# Redesigning a nanobody against a high-potential iron-sulfur protein

The starting design is a 119-residue nanobody with no reliably predicted way of sitting on its target, a high-potential iron-sulfur protein from Pseudomonadota. Every structure and binding effect here is computed rather than measured.

Target sequence: MTQITRRTFVGVSAATIGTALIARVSHAQEIVSNDNATAVAMGYVADHTTVDTAKWTKKAAPGGENQKCTSCSIYQRLDDDYGLCPIFVGKRVHANGWCNGWVA

Starting nanobody: QLQLVESGGGLVQPGGSLRLSCEASGFTFDNYFMYWYRQAPGKQRELVAFIDDDGLAVYADSVKGRFTISRDNAKNTVYLQMNSLRPEDTAIYYCAKYEYEDGKLKAYWGKGTPVTVSS

A model of the two together, with the target as the first chain:
């Protein structure tokens, strides 16, 4: 099973900055690794339900159960599984992930 | 043209303080999140802090409680106040902003300001 292409065909939303027609990504960027320095610094996890909420109190706050990459205002969707985030330059992040950089 | 110019780096002893500045031009500064990254020799560039357009600050775990990010929109400047400095804070510090271009998120970096923490 080696699908070499992951892409999001045009999906325009009001949250994308008025020019966000993404027809195709020509190369799949690497997925952020758990030992990435920013990932460690910001508590990144691929599955938002695994966050250590004793350490990461933003996630423990009311409404924190809805915090994940797909609900983050700086997340850009690529497909159902992955997207882009400016905090992780040049990498893809998991759609269901989380980090302490989450913003509403 | 878009520019980010960092200043305020230098040599400081452990436990000391420095205040970094990043002066921005060539874009509507008020509308952008502003970021501080750092890169130690032989290491990946890592996020230190960012501040949103309303002034909400977010910090990496390793600097929380010691560093403070702030912005002055009248001066198009973002600051990083660094207190209780440790040798592991030694790095080149970069100011950054992001732009959506040609279907990709693009980072714009300053040239960096070096910080050395040593006895």
């Amino acid at each position: 099973m080696t699908q070499i292409t992951r892409r999001t065909f045009v999906g325009v939303s009001a949250a994308t900055i008025g020019t966000a027609l993404i027809a195709r990504v020509s190369h799949a960027q690497e997925i952020v690794s758990n030992d990435n320095a920013t990932a460690v610094a910001m508590g990144y996890v691929a599955d938002h339900t695994t966050v250590d909420t004793a350490k990461w109190t933003k996630k423990a706050a009311p409404g924190g159960e809805n915090q994940k990459c797909t609900s983050c205002s700086i997340y850009q969707r690529l497909d159902d599984d992955y997207g882009l985030c400016p905090i992780f330059v040049g990498k893809r992040v998991h759609a269901n992930g989380w980090c302490n950089g989450w913003v509403a | 043209q878009l520019q980010l110019v960092e200043s305020g780096g230098g040599l400081v002893q452990p436990g000391g303080s420095l205040r970094l500045s990043c002066e921005a031009s060539g874009f509507t500064f008020d509308n952008y999140f502003m970021y501080w990254y750092r890169q130690a020799p032989g290491k990946q560039r890592e996020l230190v802090a960012f501040i949103d357009d309303d002034g909400l600050a977010v910090y990496a775990d390793s600097v929380k409680g010691r560093f403070t990010i702030s912005r002055d929109n009248a001066k198009n400047t973002v600051y990083l106040q660094m207190n209780s400095l440790r040798p592991e804070d030694t790095a080149i510090y970069y100011c950054a902003k992001y732009e959506y271009e040609d279907g990709k998120l693009k980072a714009y970096w300053g040239k960096g300001t070096p910080v050395t923490v040593s006895s």

Numbering runs sequentially along each chain, without an antibody scheme. Residues are the binder's unless labelled as the target's. Each design builds on the incumbent, the best sequence so far.

## Design 1: F33Y, D52T, D54T, K104R

F33 lies in CDR1, D52 and D54 in CDR2, and K104 in CDR3. Their starting contacts are unknown. Does this design at least match the start?

Prediction: Yes, it surpasses it and becomes the incumbent.

Y33 hydrogen-bonds to target S73 and rests against target I74, while the other new residues make no stable contact. The added hydroxyl may help, but these four substitutions cannot be credited separately.

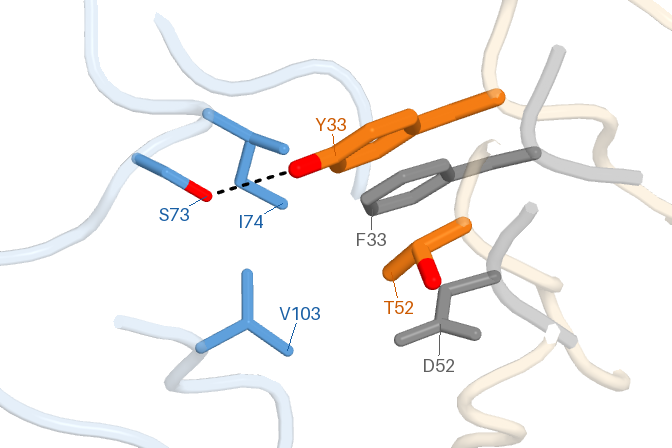
F33Y and D52T, with old side chains in gray, new ones in orange, and target S73, I74 and V103 in blue. Throughout, dashed lines are the polar contacts of just the one model drawn; the discussion ignores those that don't recur across predictions.

## Design 2: K106E

This substitution reverses the charge of a CDR3 residue with no lasting target contact. Would the nanobody lose grip?

Prediction: No, its grip tightens greatly, and K106E is carried forward.

E106 makes no lasting contact either, but the pose moves. Y100 now meets target I74, the E101 backbone hydrogen-bonds to target Q76, and Y98 loses its hydrogen bond to the target P86 backbone. The benefit may be indirect, through loop shape or overall charge.

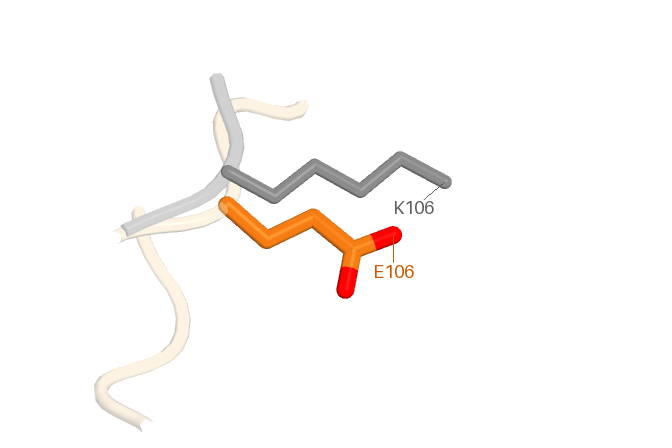
K106E, with no target residue near enough to draw.

## Design 3: Y98R

Y98, in CDR3, lies against target P86. With arginine there, does the design bind less well than the incumbent?

Prediction: Yes, much less well.

No reliable pose emerges. Aromatic rings pair well with proline, and a flexible, charged side chain is probably a poor substitute.

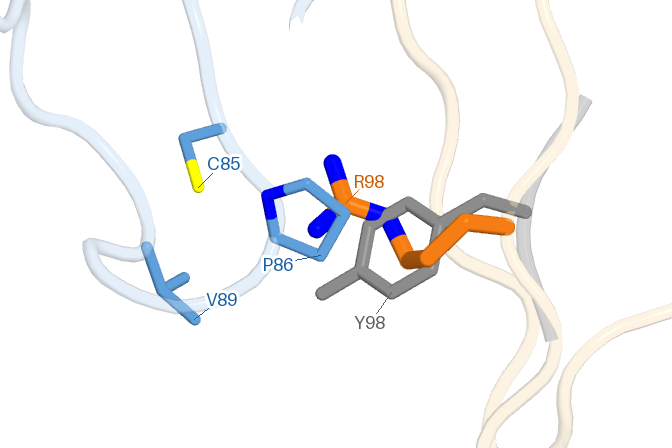
Y98R overlaid on the incumbent's pose, with target C85, P86 and V89.

## Design 4: Y98G

Glycine removes the side chain that meets target P86. Which direction does binding move?

Prediction: Downward.

G98 has no stable contact, and the binder resettles. Y33 leaves target S73 and I74 for target P86, and Y35 replaces Y37 in hydrogen-bonding to that proline's backbone. This rearrangement may partly offset the missing ring.

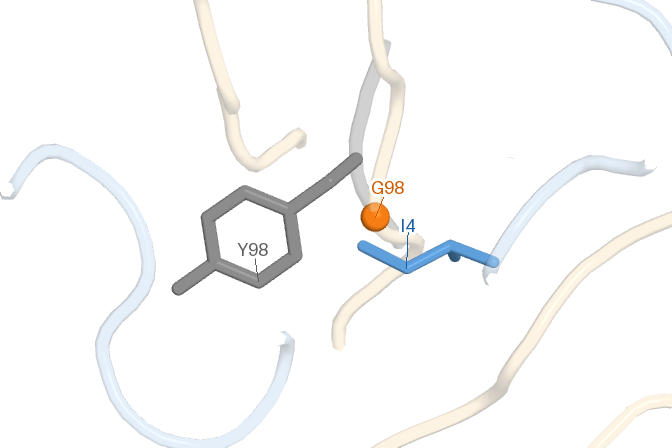
Y98G with target I4, the old binder overlaid on the new pose.

## Design 5: Y35L, Y98R, G103K, R104P

Y35 in CDR1 shares target P86 with Y98. In CDR3, G103 grazes target Q76, R77 and L78, and R104 grazes target Q76 and L84. Is binding better or worse with all four replaced?

Prediction: Far worse than the incumbent's.

The binder cannot be placed with confidence. Y98R had that effect alone, so little can be inferred about its companions.

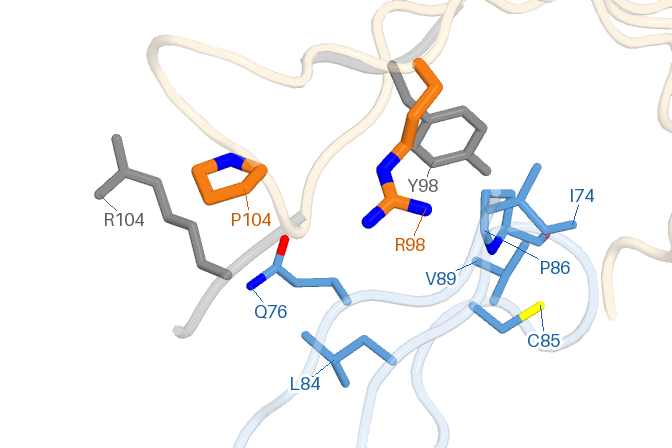
Y98R and R104P on the incumbent's pose, with target Q76, L84 and P86.

## Design 6: Y35T, F50R, Y98T, L105H

Y35 and Y98 touch target P86, and L105 in CDR3 lies along target L84, C85 and P86. F50 in CDR2 covers target I74, I87 and V103. Does this design clear the incumbent's bar?

Prediction: No, it falls far short.

There is no dependable pose, plausibly because more polar side chains now face a largely hydrophobic surface.

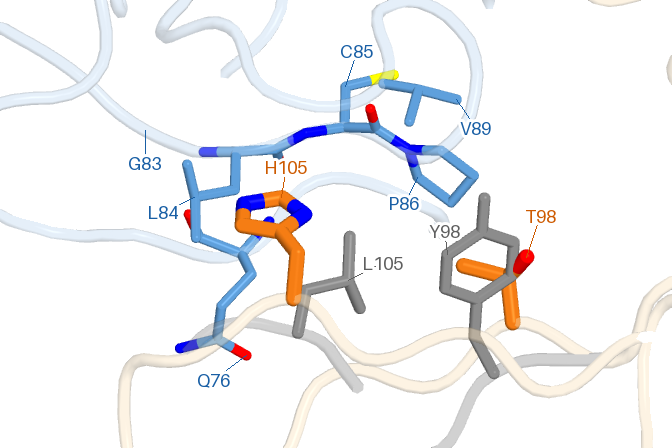
L105H and Y98T on the incumbent's pose, with target L84, C85 and P86.

## Design 7: D30S, L56K, Y98Q, L105A

D30 in CDR1 has no regular partner, while L56 in CDR2 touches target V103. Y98 meets target P86, and L105 spans target L84 to P86. Would these substitutions cost grip?

Prediction: Yes, the grip loosens sharply.

No clear binding mode remains. Lost nonpolar packing in CDR2 and CDR3 is a likely cause.

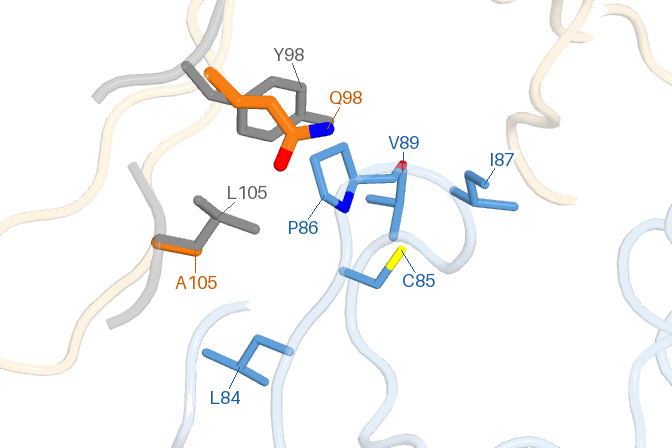
L105A and Y98Q on the incumbent's pose, with target L84, P86 and V89.

## Design 8: L56A, V58I, Y100F, E101D

In CDR2, L56 touches target V103 and V58 touches target G101. In CDR3, Y100 rests on target I74 and Q76 and hydrogen-bonds to the former's backbone, while the E101 backbone bonds to target Q76. Does this design bind less well?

Prediction: Yes, by a wide margin.

In a shifted pose, A56 and D101 lack stable contacts, I58 reaches target V103, and F100 keeps only target Q76. Conservative as they look, these changes together may sacrifice too much packing and hydrogen bonding.

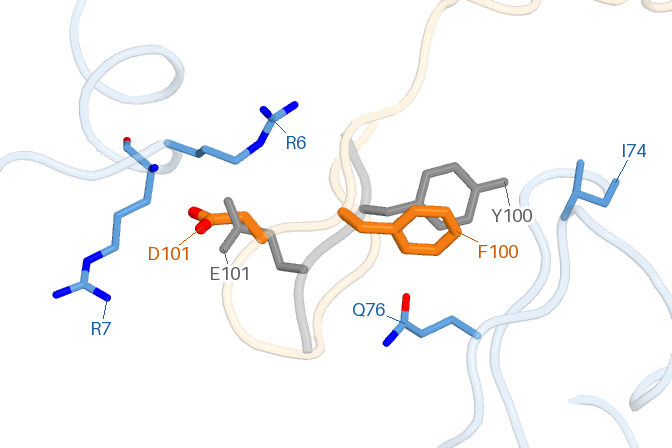
Y100F and E101D with target I74 and Q76, the old binder overlaid on the new pose.

## Design 9: V58D, Y98I, Y100W, L105Q

V58 sits on target G101, Y98 on target P86, Y100 on target I74 and Q76, and L105 on target L84 to P86. Which way does binding go?

Prediction: Downward.

The repositioned binder gains a salt bridge from D58 to target K58. I98 touches target P86 and V89, W100 spreads over a patch including target I4, Q76 and P86, and Q105 hydrogen-bonds to the target backbone. These gains apparently do not repay the losses, which include Y33's bond to target S73 and the hold of Y35 and Y37 on target P86.

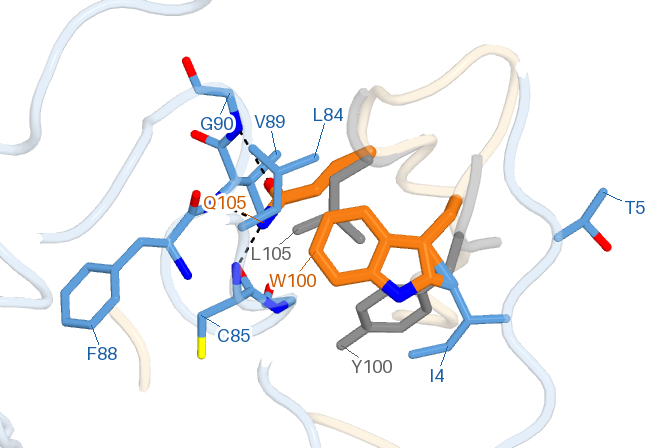
Y100W and L105Q with target I4, C85 and P86, the old binder overlaid on the new pose.

## Design 10: L56S, V58D, Y100F, R104W

L56 and V58 contact target V103 and G101, respectively. Y100 engages target I74 and Q76, and R104 brushes target Q76 and L84. Would this design bind better or worse?

Prediction: Much worse.

Its placement is uncertain even with Y35 and Y98 intact. Losing CDR2 packing or the Y100 hydroxyl could contribute, as could the bulky tryptophan.

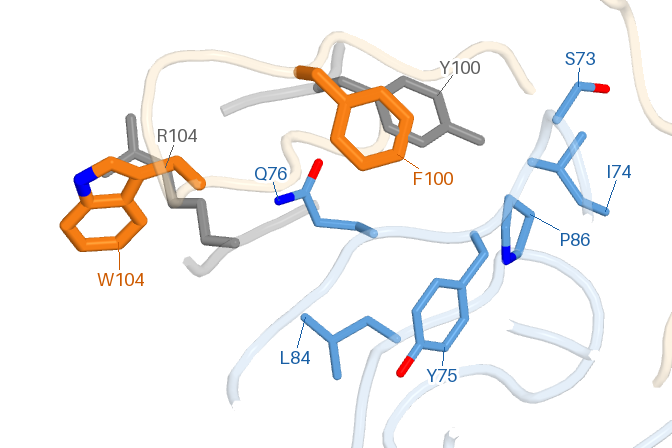
Y100F and R104W on the incumbent's pose, with target I74, Q76 and L84.

## Design 11: Y98Q

Glutamine replaces the ring against target P86, this time as the only change. Is the design at least as good as the incumbent?

Prediction: No, it is far behind.

No convincing pose forms. Since glutamine is neutral, arginine's trouble here probably goes beyond charge: the site seems to disfavor flexible polar side chains.

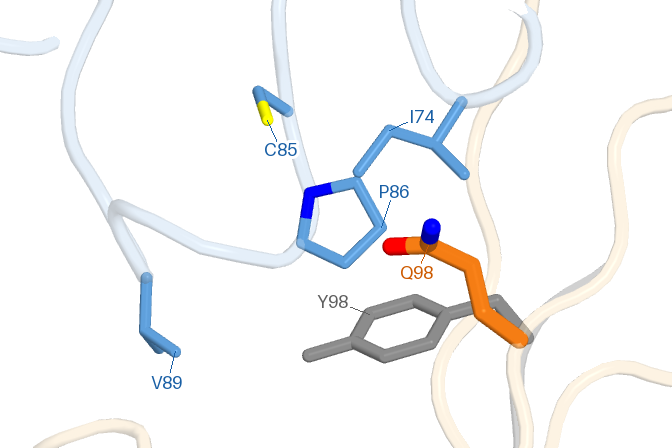
Y98Q on the incumbent's pose, with target I74, P86 and V89.

## Design 12: Y35H

Y35 rests on target P86, and histidine offers a smaller, more polar ring. Would the binder lose grip?

Prediction: Yes, a great deal.

H35 still touches target P86, but the pose shifts. Y33 and Y37 lose their hydrogen bonds to target S73 and P86, and F50 leaves target V103. Tyrosine may hold its neighbors in register.

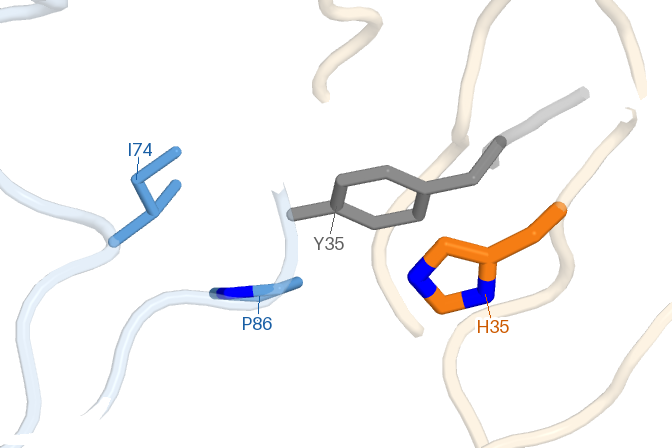
Y35H with target I74 and P86.

## Design 13: Y35K, Y98R, E101D, L105V

Y35, Y98 and L105 all meet target P86, and the E101 backbone bonds to target Q76. Does this combination bind less well?

Prediction: Yes, far less well.

No trustworthy pose appears, as with Y98R alone. Another positive charge beside the proline seems unlikely to help.

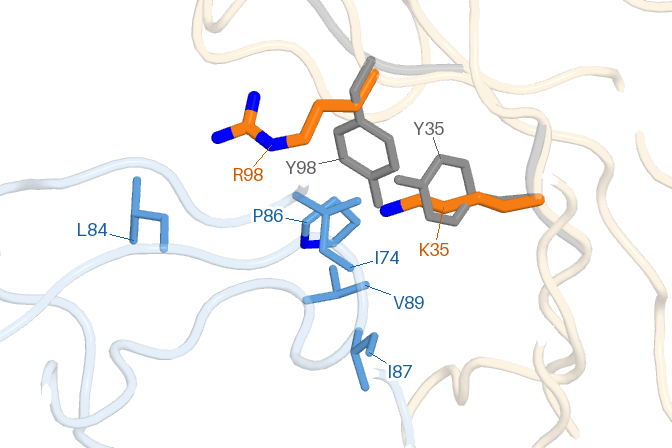
Y98R and Y35K on the incumbent's pose, with target I74, P86 and I87.

## Design 14: D102E

D102 in CDR3 only skims target Q76. Where does binding move with a longer acidic side chain?

Prediction: It stays roughly flat, and the incumbent stands.

The pose shifts, but E102 skims the same residue. So marginal a contact probably makes the extra length unimportant.

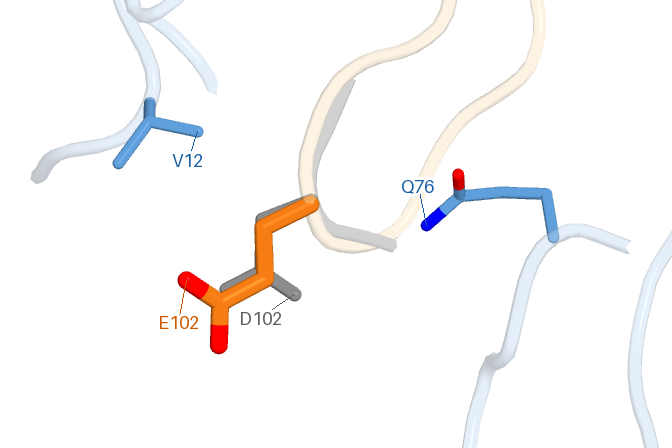
D102E with target V12 and Q76, the old binder overlaid on the new pose.

## Design 15: G103N

G103 lightly touches target Q76, R77 and L78. Is binding better or worse with asparagine?

Prediction: Neither. It is about the same, so G103 stays.

N103 keeps those faint contacts despite a change in pose, suggesting room for a small side chain here.

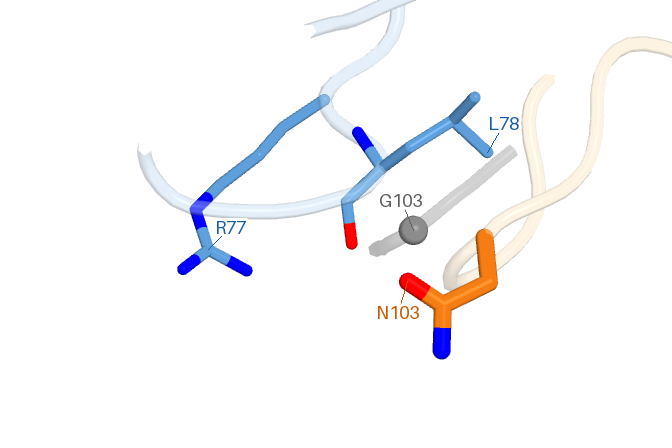
G103N with target R77 and L78.

## Design 16: Y98F

This substitution removes the hydroxyl from the ring lying against target P86. Does it meet the incumbent's standard?

Prediction: Yes, it exceeds it and becomes the new incumbent.

F98 contacts target P86 and V89. As the pose adjusts, F50 reaches target G101, D61 forms a salt bridge with target K55, and Y100 hydrogen-bonds to the target L84 backbone. E101's bond to target Q76 disappears, along with some packing by Y100 and L105. A wholly nonpolar ring likely suits this hydrophobic patch better.

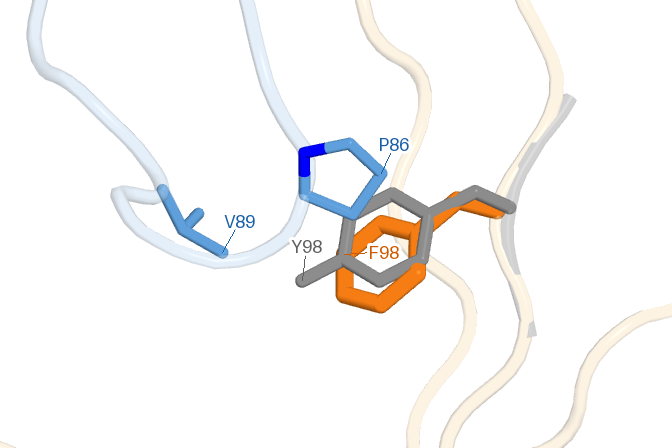
Y98F with target P86 and V89, the old binder overlaid on the new pose.

## Design 17: T28D, Y35N, L105M, Y108A

T28 in CDR1 and Y108 in CDR3 have no consistent contacts, while Y35 and L105 press on target P86. Would this design's grip slacken?

Prediction: Yes, severely.

N35 hydrogen-bonds to the target P86 backbone, and M105 engages target Q29, L84, P86 and G90. However, the binder shifts, and Y33 and Y37 lose their bonds to target S73 and P86. The resemblance to Y35H points to position 35 without isolating it.

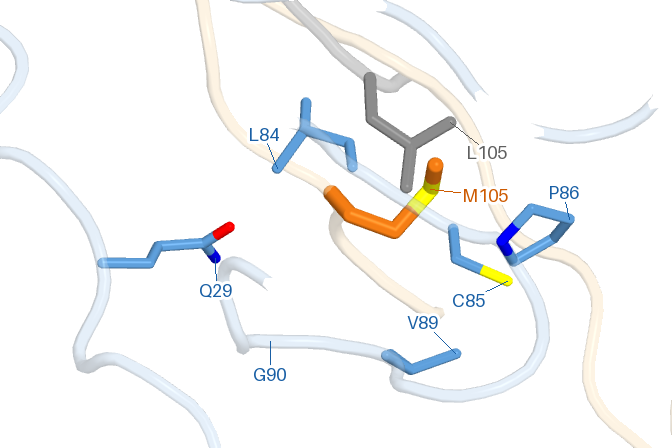
L105M with target Q29, L84, P86 and G90.

## Design 18: Y35L

Leucine puts a nonaromatic, hydrophobic side chain where Y35 meets target P86. Does it bind less well than the incumbent?

Prediction: Yes, much less well.

L35 only grazes target P86 and V89. In the altered pose, Y33 loses its bond to target S73, and Y37 switches its bond from the backbone of target P86 to that of target I87. Hydrophobicity alone seems insufficient here.

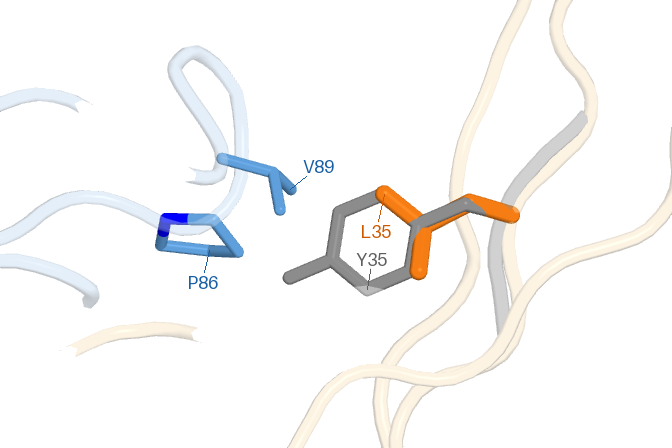
Y35L with target P86 and V89, the old binder overlaid on the new pose.

## The best design

Design 16 is the overall best, predicted to bind far better than the start and with a confidently modelled interface. It carries F33Y, D52T, D54T, Y98F, K104R and K106E.

Its sequence: QLQLVESGGGLVQPGGSLRLSCEASGFTFDNYYMYWYRQAPGKQRELVAFITDTGLAVYADSVKGRFTISRDNAKNTVYLQMNSLRPEDTAIYYCAKFEYEDGRLEAYWGKGTPVTVSS

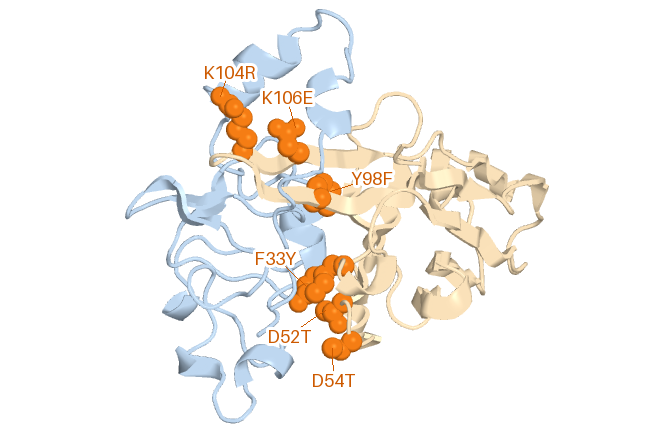
The whole final complex, with the target in pale blue, the binder in pale orange, and side chains that differ from the start as orange spheres.

## What this target wants

The predictions favor aromatic and nonpolar side chains around target P86 and V89, supplied by Y35, F98, L105 and framework residues Y37 and W109. Single substitutions give the firmest guidance: phenylalanine is the best residue tried at 98, and tyrosine far outperforms histidine or leucine at 35.

The modelled hydrophobic surface continues with L47 on target M42 and I87, F50 on target I74, I87, G101 and V103, and V58 on target G101. Hydrogen bonds join Y33 to target S73, and Y37 and Y100 to the target backbone, while acidic D61 pairs with target K55. These look worth preserving, though none of these positions is varied alone. Glutamate is strongly favored over lysine at 106 despite lacking stable contact, and 102 and 103 tolerate the modest substitutions D102E and G103N.

The predictions argue against glycine or flexible polar residues at 98, and against replacing several packing residues at once. New contacts deserve caution when they displace established ones: every shifted pose that gives up the bonds from Y33 and Y37 to target S73 and P86 is predicted to bind worse.